Residue replacements in a minibinder against bacterial cytochrome c

The target is a bacterial cytochrome c.

Target sequence: MTRHVVTLALLLASPLAFAQDQGKALYTANCMACHGAKGDGNGPAAIALDPKPRSFSDAAFWEGKTNEDIKKVIKTGKPGTAMAPFPQLSDADVAALTTYLRTFEPKP

Starting binder sequence: SARVVAALIEEADRLLRESGSPHAGVFQNVLDYLVRKVGRARPSELPKLARSLRHAIRAIRQVFARDAANQ

Co-folded model of the target and the binder:
């Protein structure tokens, strides 16, 4: 009985931790080349781009930004820039990615 | 010049076709953007776009070399 309780407790790992890991993986594959590992807009491709990629480390970017605003940009891109739409990402993928992007928001 | 820009676009396109990197899709978006800018560019803007294409090619090579080393 005690052995099974310990095993079951290990299987109750948080779904939020799993979703954050998935958001980080999506960021690494789809965003980091431009936006950088630190979200600062200085990824390896950034110097090729004008306008420069958005810095998620900029507090002014986050003022008034909802998660729906972020999801819309991921889904639709920004016309006239290198920020292309990501139609291949499911709604769950976009949500996980948005949660991960929020981790770059600076604290006051 | 237009010939230099065309050669750089072809070089970038070749690098992306030969790659198995998970970053190829993102760099294809960068190349597509630069190609659109070239299509709208005045001749006086082509030298800047050639520099942007050289930067993109350098970034592609750097990231793909890192991926290969981690294999």
């Amino acid at each position: 009985m005690t052995r099974h309780v310990v095993t079951l407790a290990l299987l109750l790992a948080s779904p939020l931790a799993f979703a954050q890991d998935q958001g980080k993986a999506l960021y690494t594959a789809n965003c980091m080349a431009c936006h950088g590992a630190k979200g600062d807009g200085n990824g390896p491709a950034a110097i090729a781009l004008d306008p420069k990629p958005r810095s998620f480390s900029d507090a002014a970017f986050w003022e008034g930004k909802t998660n729906e605003d972020i999801k819309k940009v991921i889904k639709t891109g920004k016309p006239g820039t290198a920020m292309a739409p990501f139609p291949q990402l499911s709604d769950a993928d976009v949500a996980a990615l948005t949660t991960y992007l929020r981790t770059f928001e600076p604290k006051p | 010049s237009a010939r230099v820009v065309a050669a750089l676009i072809e070089e970038a396109d070749r690098l992306l076709r030969e790659s198995g990197s998970p970053h190829a899709g993102v760099f294809q978006n960068v190349l597509d953007y630069l190609v659109r800018k070239v299509g709208r560019a005045r001749p006086s803007e082509l030298p800047k776009l050639a520099r942007s294409l050289r930067h993109a090619i350098r970034a592609i090579r750097q990231v793909f070399a890192r991926d290969a080393a981690n294999q």

All structures and binding effects described here are computed predictions, not experimental measurements.

The first mutant changes binder His23 to Ser and Tyr33 to His. His23 grazes target Thr28 and Ala29, while Tyr33 packs against target Leu49, Thr81 and Ala82 and hydrogen-bonds to the Asp50 backbone. Following these replacements, predicted binding is enhanced, and the mutant becomes the parent sequence. Ser23 keeps the light contacts, but His33 retains only Thr81 and Ala82, and binder Lys48 loses its salt bridge to target Asp50. These losses do not explain the gain.

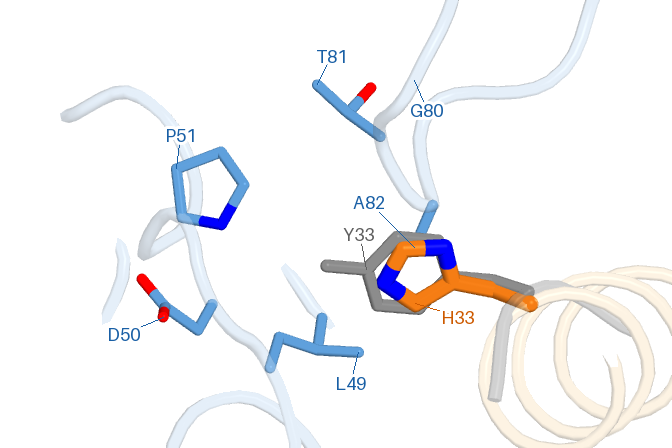
Tyr33 to His near target Leu49, Asp50, Thr81 and Ala82, with the old side chain gray, the new one orange and target residues blue. Only one of the repeated predictions is pictured each time, with dashes for its possible hydrogen bonds; the discussion ignores those that don't recur across predictions.

Leu34 to Tyr and His55 to Phe alter a helix 2 residue that brushes target Ala48 and a helix 3 residue resting on target Ile47 and Ala48. This form is predicted to perform far worse than the parent sequence. No reliable complex emerges, possibly because the new rings crowd Ala48.

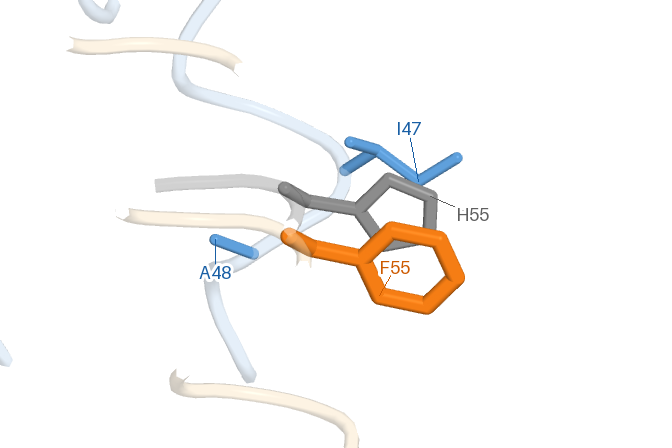
His55 to Phe beside target Ile47 and Ala48.

The next mutant combines Lys37 to Arg with His55 to Leu. Lys37 hydrogen-bonds to the target Asp50 backbone, and His55 lies against target Ile47 and Ala48. The pair is expected to weaken binding. Leu55 preserves the packing, whereas Arg37 only skims Asp50, so the missing hydrogen bond is a plausible cause.

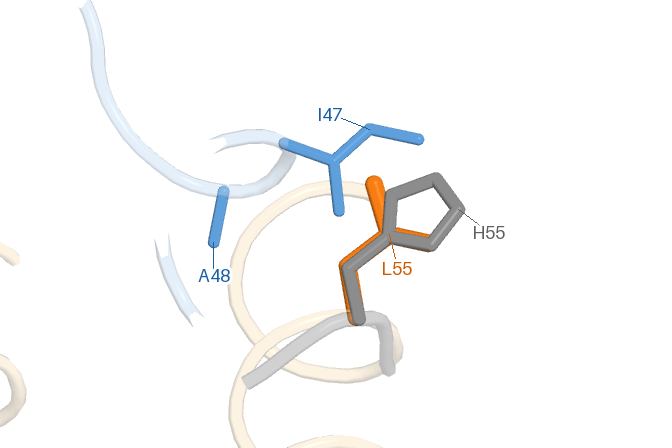
His55 to Leu beside target Ile47 and Ala48.

Leu34 to Arg and Gln62 to Arg replace residues in light contact with target Ala48 and Pro44, respectively. The prediction is a much worse binder, with no dependable docking arrangement. Long, charged side chains may suit these nonpolar target residues poorly.

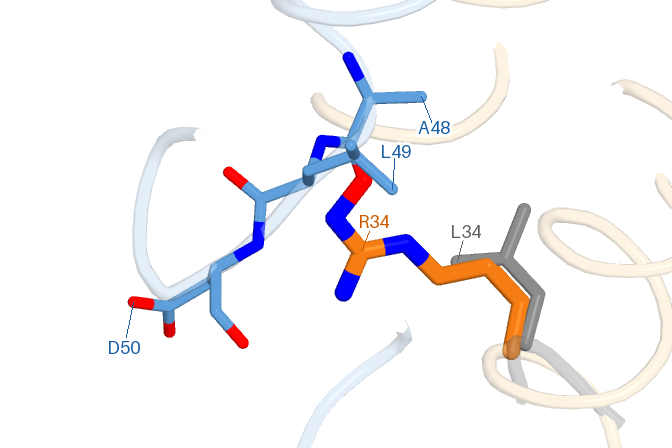
Leu34 to Arg near target Ala48, Leu49 and Asp50.

Val30 to Met and Ala59 to Val enlarge two packing residues, the first against target Leu49 and the second against target Pro44 and Ala45. This variant is likely to bind far less avidly than the parent sequence. Its placement is uncertain, suggesting that at least one site lacks room for extra bulk.

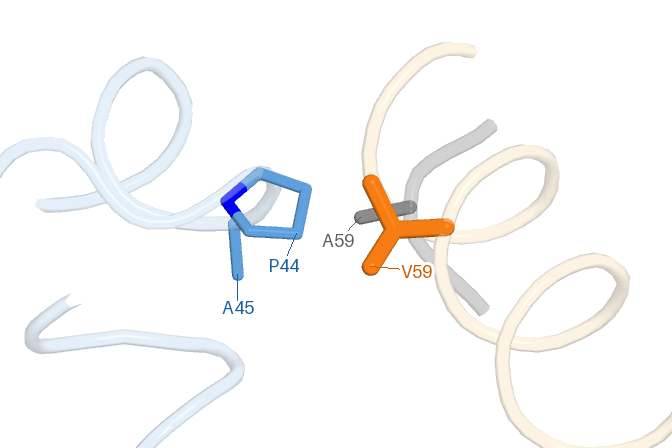
Ala59 to Val beside target Pro44 and Ala45.

Ser52 to Asp and Ala59 to Glu add acidic groups to helix 3, where Ser52 grazes target Ala48 and Ala59 sits on target Pro44 and Ala45. The pair amounts to a large predicted downgrade to binding, and no credible complex forms. Burying a carboxylate against proline and alanine would probably be costly.

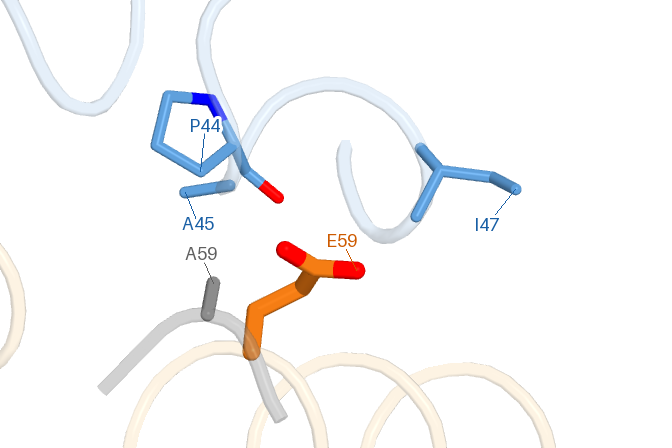
Ala59 to Glu near target Pro44, Ala45 and Ile47.

Pro22 to Tyr affects a loop residue that brushes target Ala29, and the accompanying His33 to Arg removes the ring lying on target Thr81 and Ala82. After these replacements, modelled binding is sharply reduced. The binder finds no convincing position, perhaps through loss of the ring or of proline's restraint on the loop.

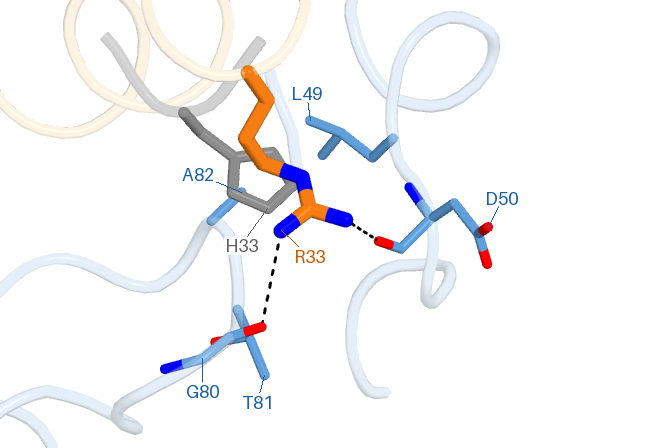
His33 to Arg near target Asp50, Thr81 and Ala82.

Phe27 to Tyr is paired with Asn29 to Ser in helix 2. Phe27 contacts target Ala33 and Ala45, and Asn29 contacts target Ala84. This form is computed to perform far worse than the parent sequence and cannot be placed reliably. The added hydroxyl may be unwelcome among the alanines, or Ser29 may be too short.

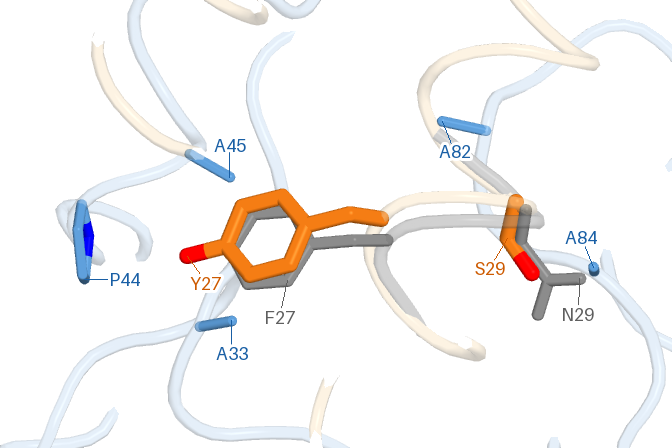
Phe27 to Tyr and Asn29 to Ser near target Ala33, Ala45 and Ala84.

Ser52 to Asp returns with Gln62 to Tyr, at positions that lightly touch target Ala48 and Pro44, respectively. The pair is expected to leave binding about as it is, and is not retained. Both new residues pack against those partners, but binder Lys37 loses its hydrogen bond to target Asp50, perhaps offsetting any benefit. Since Asp52 is tolerated here, Glu59 is the likelier cause of the earlier acidic pair's decline.

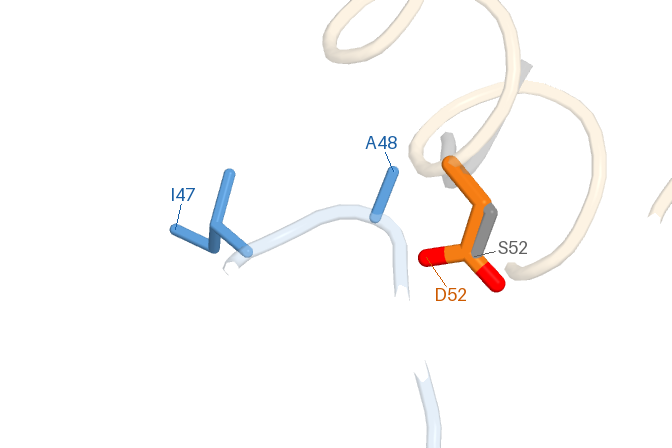
Ser52 to Asp beside target Ile47 and Ala48.

Gly25 to Ile and Phe27 to Leu both fall in helix 2. Gly25 has no persistent target contact, while Phe27 rests on target Ala33 and Ala45. The prediction is a much better binder, which becomes the parent sequence. Ile25 grazes target Gln88, and Leu27 packs against Ala33 alone. Replacing flexible glycine may steady the helix, and leucine may fit more easily than an aromatic ring, but neither effect is isolated.

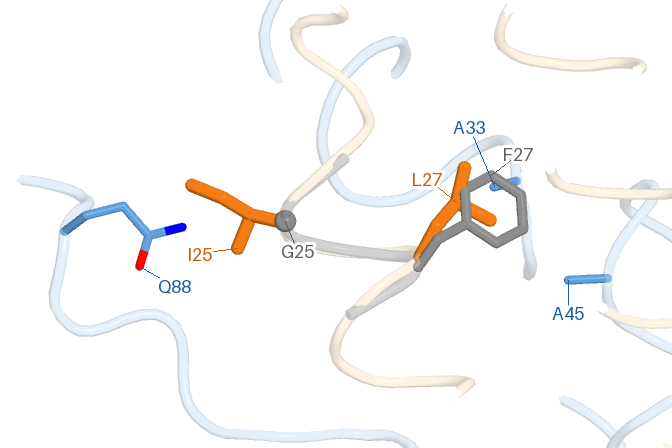
Phe27 to Leu and Gly25 to Ile near target Ala33, Ala45 and Gln88.

The next mutant carries Ala59 to Gly and Arg66 to Asp. Ala59 packs against target Pro44 and Ala45, and Arg66 skims target Thr28 and Met32. It is likely to bind far less avidly than the parent sequence. Gly59 only grazes its partners, Asp66 brushes Pro44, and Leu27 leaves target Ala33. Binder His33 gains a backbone hydrogen bond and Lys37 a salt bridge, both with target Asp50, while Gln62 settles onto Pro44. These gains apparently cannot offset the lost nonpolar packing.

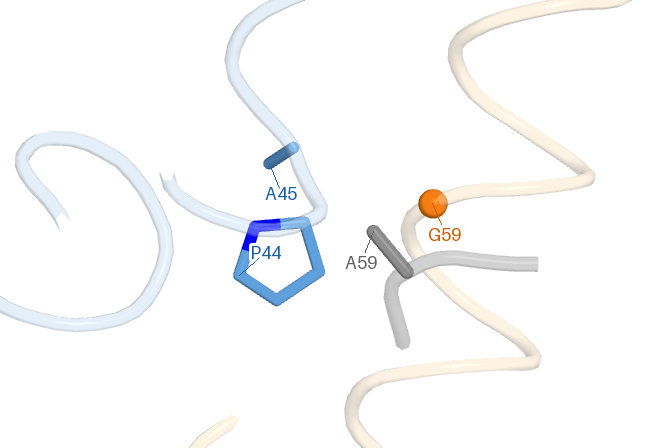
Ala59 to Gly beside target Pro44 and Ala45.

Leu27 to Tyr and Arg66 to Asn replace the residue on target Ala33 and the one brushing target Thr28 and Met32. Together they are a major downgrade to predicted binding, leaving no trustworthy complex. Both Tyr27 mutants behave this way, suggesting that a large ring with a polar tip fits poorly here.

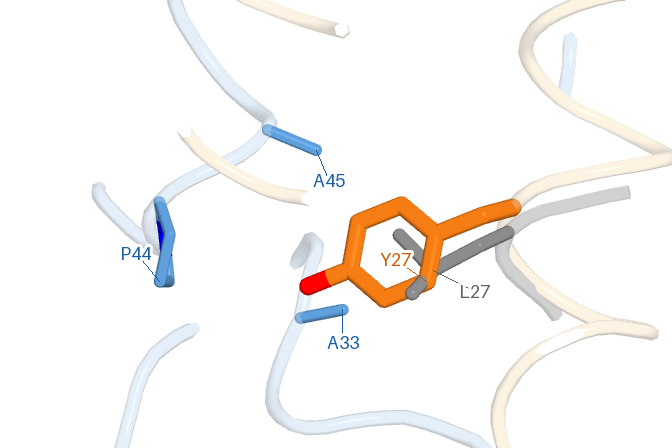
Leu27 to Tyr near target Ala33, Pro44 and Ala45.

Arg36 to Thr and Arg66 to Glu remove arginines that lightly contact target Thr81 and target Thr28 and Met32, respectively. With these replacements, predicted binding is essentially unaltered, and the parent sequence stays. Neither new residue holds a target contact, though binder Gln62 now packs against target Pro44. Both arginines appear dispensable, which points toward Gly59 and Tyr27 as the causes of the preceding declines.

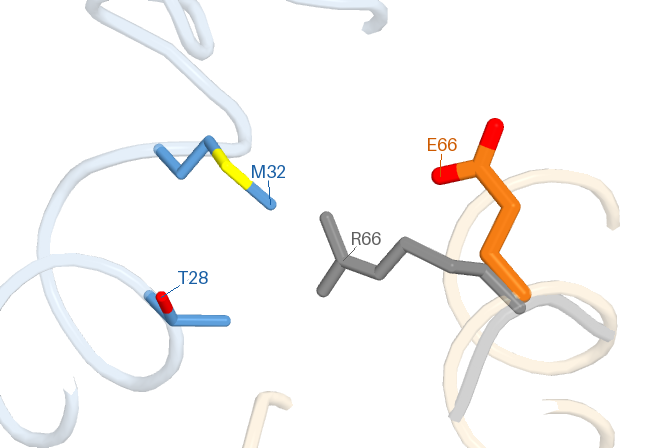
Arg66 to Glu near target Thr28 and Met32.

Ala56 to Gly and Gln62 to His alter helix 3 residues that graze target Ala48 and Pro44, respectively. This form performs far worse than the parent sequence in the prediction. Gly56 still brushes Ala48 and His62 packs against Pro44, but binder Leu27 loses target Ala33. Glycine may loosen the helix and shift the interface.

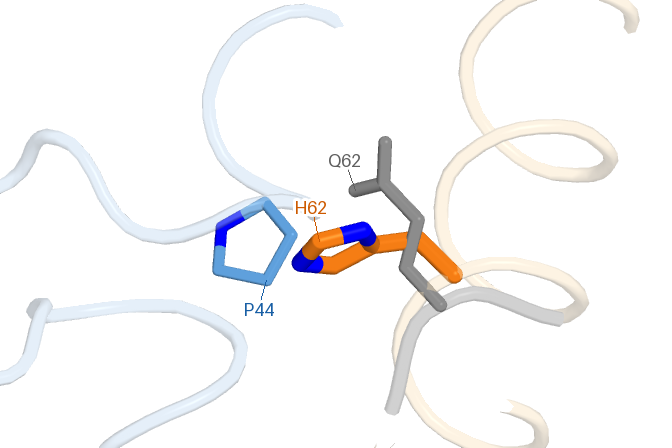
Gln62 to His beside target Pro44.

His33 to Leu is combined with Arg66 to Thr. His33 lies on target Thr81 and Ala82, and Arg66 skims target Thr28 and Met32. The pair is expected to weaken binding greatly, with no well-defined complex. Because position 66 tolerates glutamate, Leu33 is the stronger suspect, and this target loop may prefer a flat ring with a polar group.

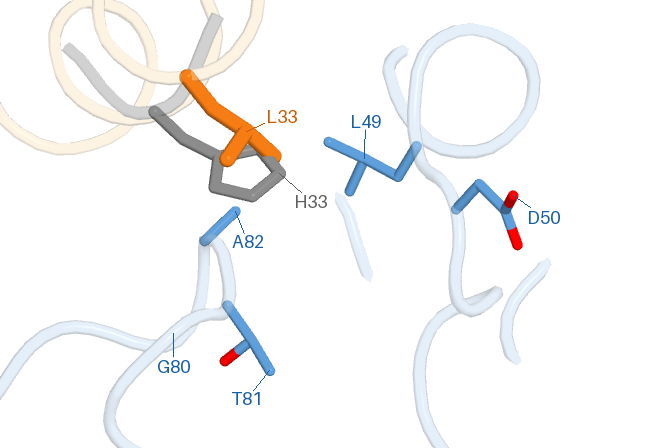
His33 to Leu near target Asp50, Thr81 and Ala82.

Val30 to Trp and Leu34 to Phe put aromatic rings where the binder packs against target Leu49 and brushes target Ala48. The prediction is a far worse binder without a reliable docked position. Crowding is plausible, since every enlargement tried at either position accompanies a steep decline.

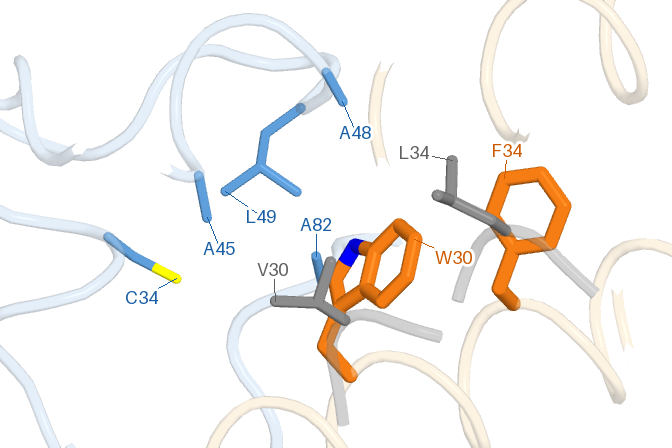
Val30 to Trp and Leu34 to Phe near target Ala45, Ala48 and Leu49.

Ser23 to Pro and Val63 to Ala replace a residue grazing target Thr28 and Ala29 and one packed against target Pro44. This variant is likely to bind much less avidly than the parent sequence, and its placement is unresolved. Proline may distort the start of helix 2, or alanine may leave a gap over Pro44.

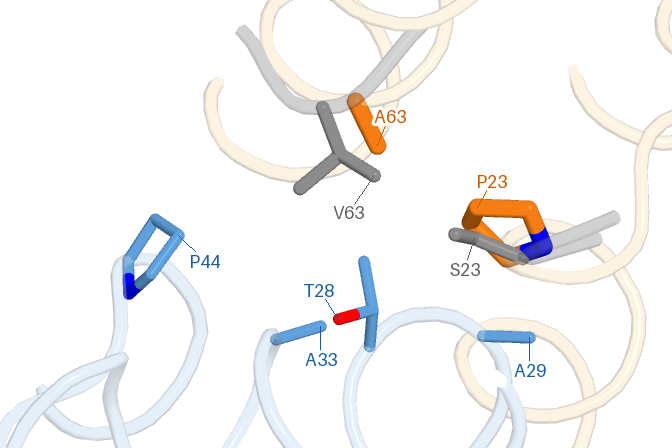
Val63 to Ala and Ser23 to Pro near target Thr28, Ala29 and Pro44.

The best design carries His23 to Ser, Gly25 to Ile, Phe27 to Leu and Tyr33 to His. It has a confidently modelled interface and is predicted to bind far better than the starting sequence.

Final binder sequence: SARVVAALIEEADRLLRESGSPSAIVLQNVLDHLVRKVGRARPSELPKLARSLRHAIRAIRQVFARDAANQ

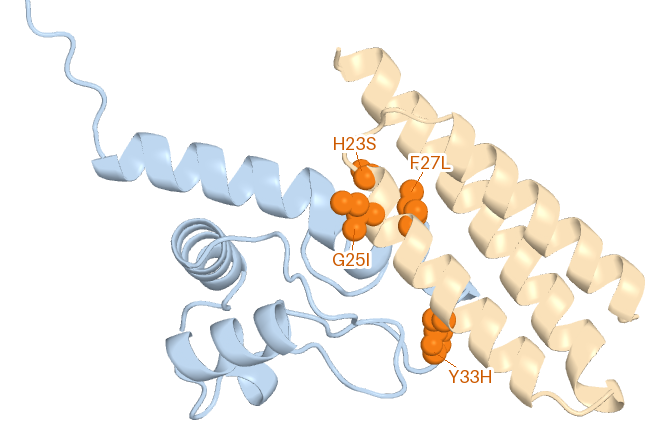
The final complex, with the target pale blue, the binder pale orange and side chains that differ from the start as orange spheres.

The predictions favor compact nonpolar side chains at the center of the interface: binder Leu27 on target Ala33, Val30 on Leu49, Ala59 on Pro44 and Ala45, and Val63 on Pro44. Around them, they favor binder His33 against target Thr81 and Ala82, His55 against Ile47 and Ala48, and Lys37 reaching the Asp50 backbone. Binder Val26 and Asn29 complete the surface at target Asn30 and Ala84, while positions 36, 52 and 66 appear more permissive.

The predictions disfavor tyrosine at binder position 27, larger residues at 30 and 34, arginine or leucine at 33, every tested substitute for Ala59, and glycine within helix 3. Because all replacements come in pairs, these preferences are inferences, but they suggest that close fit matters more to this target than added bulk or charge.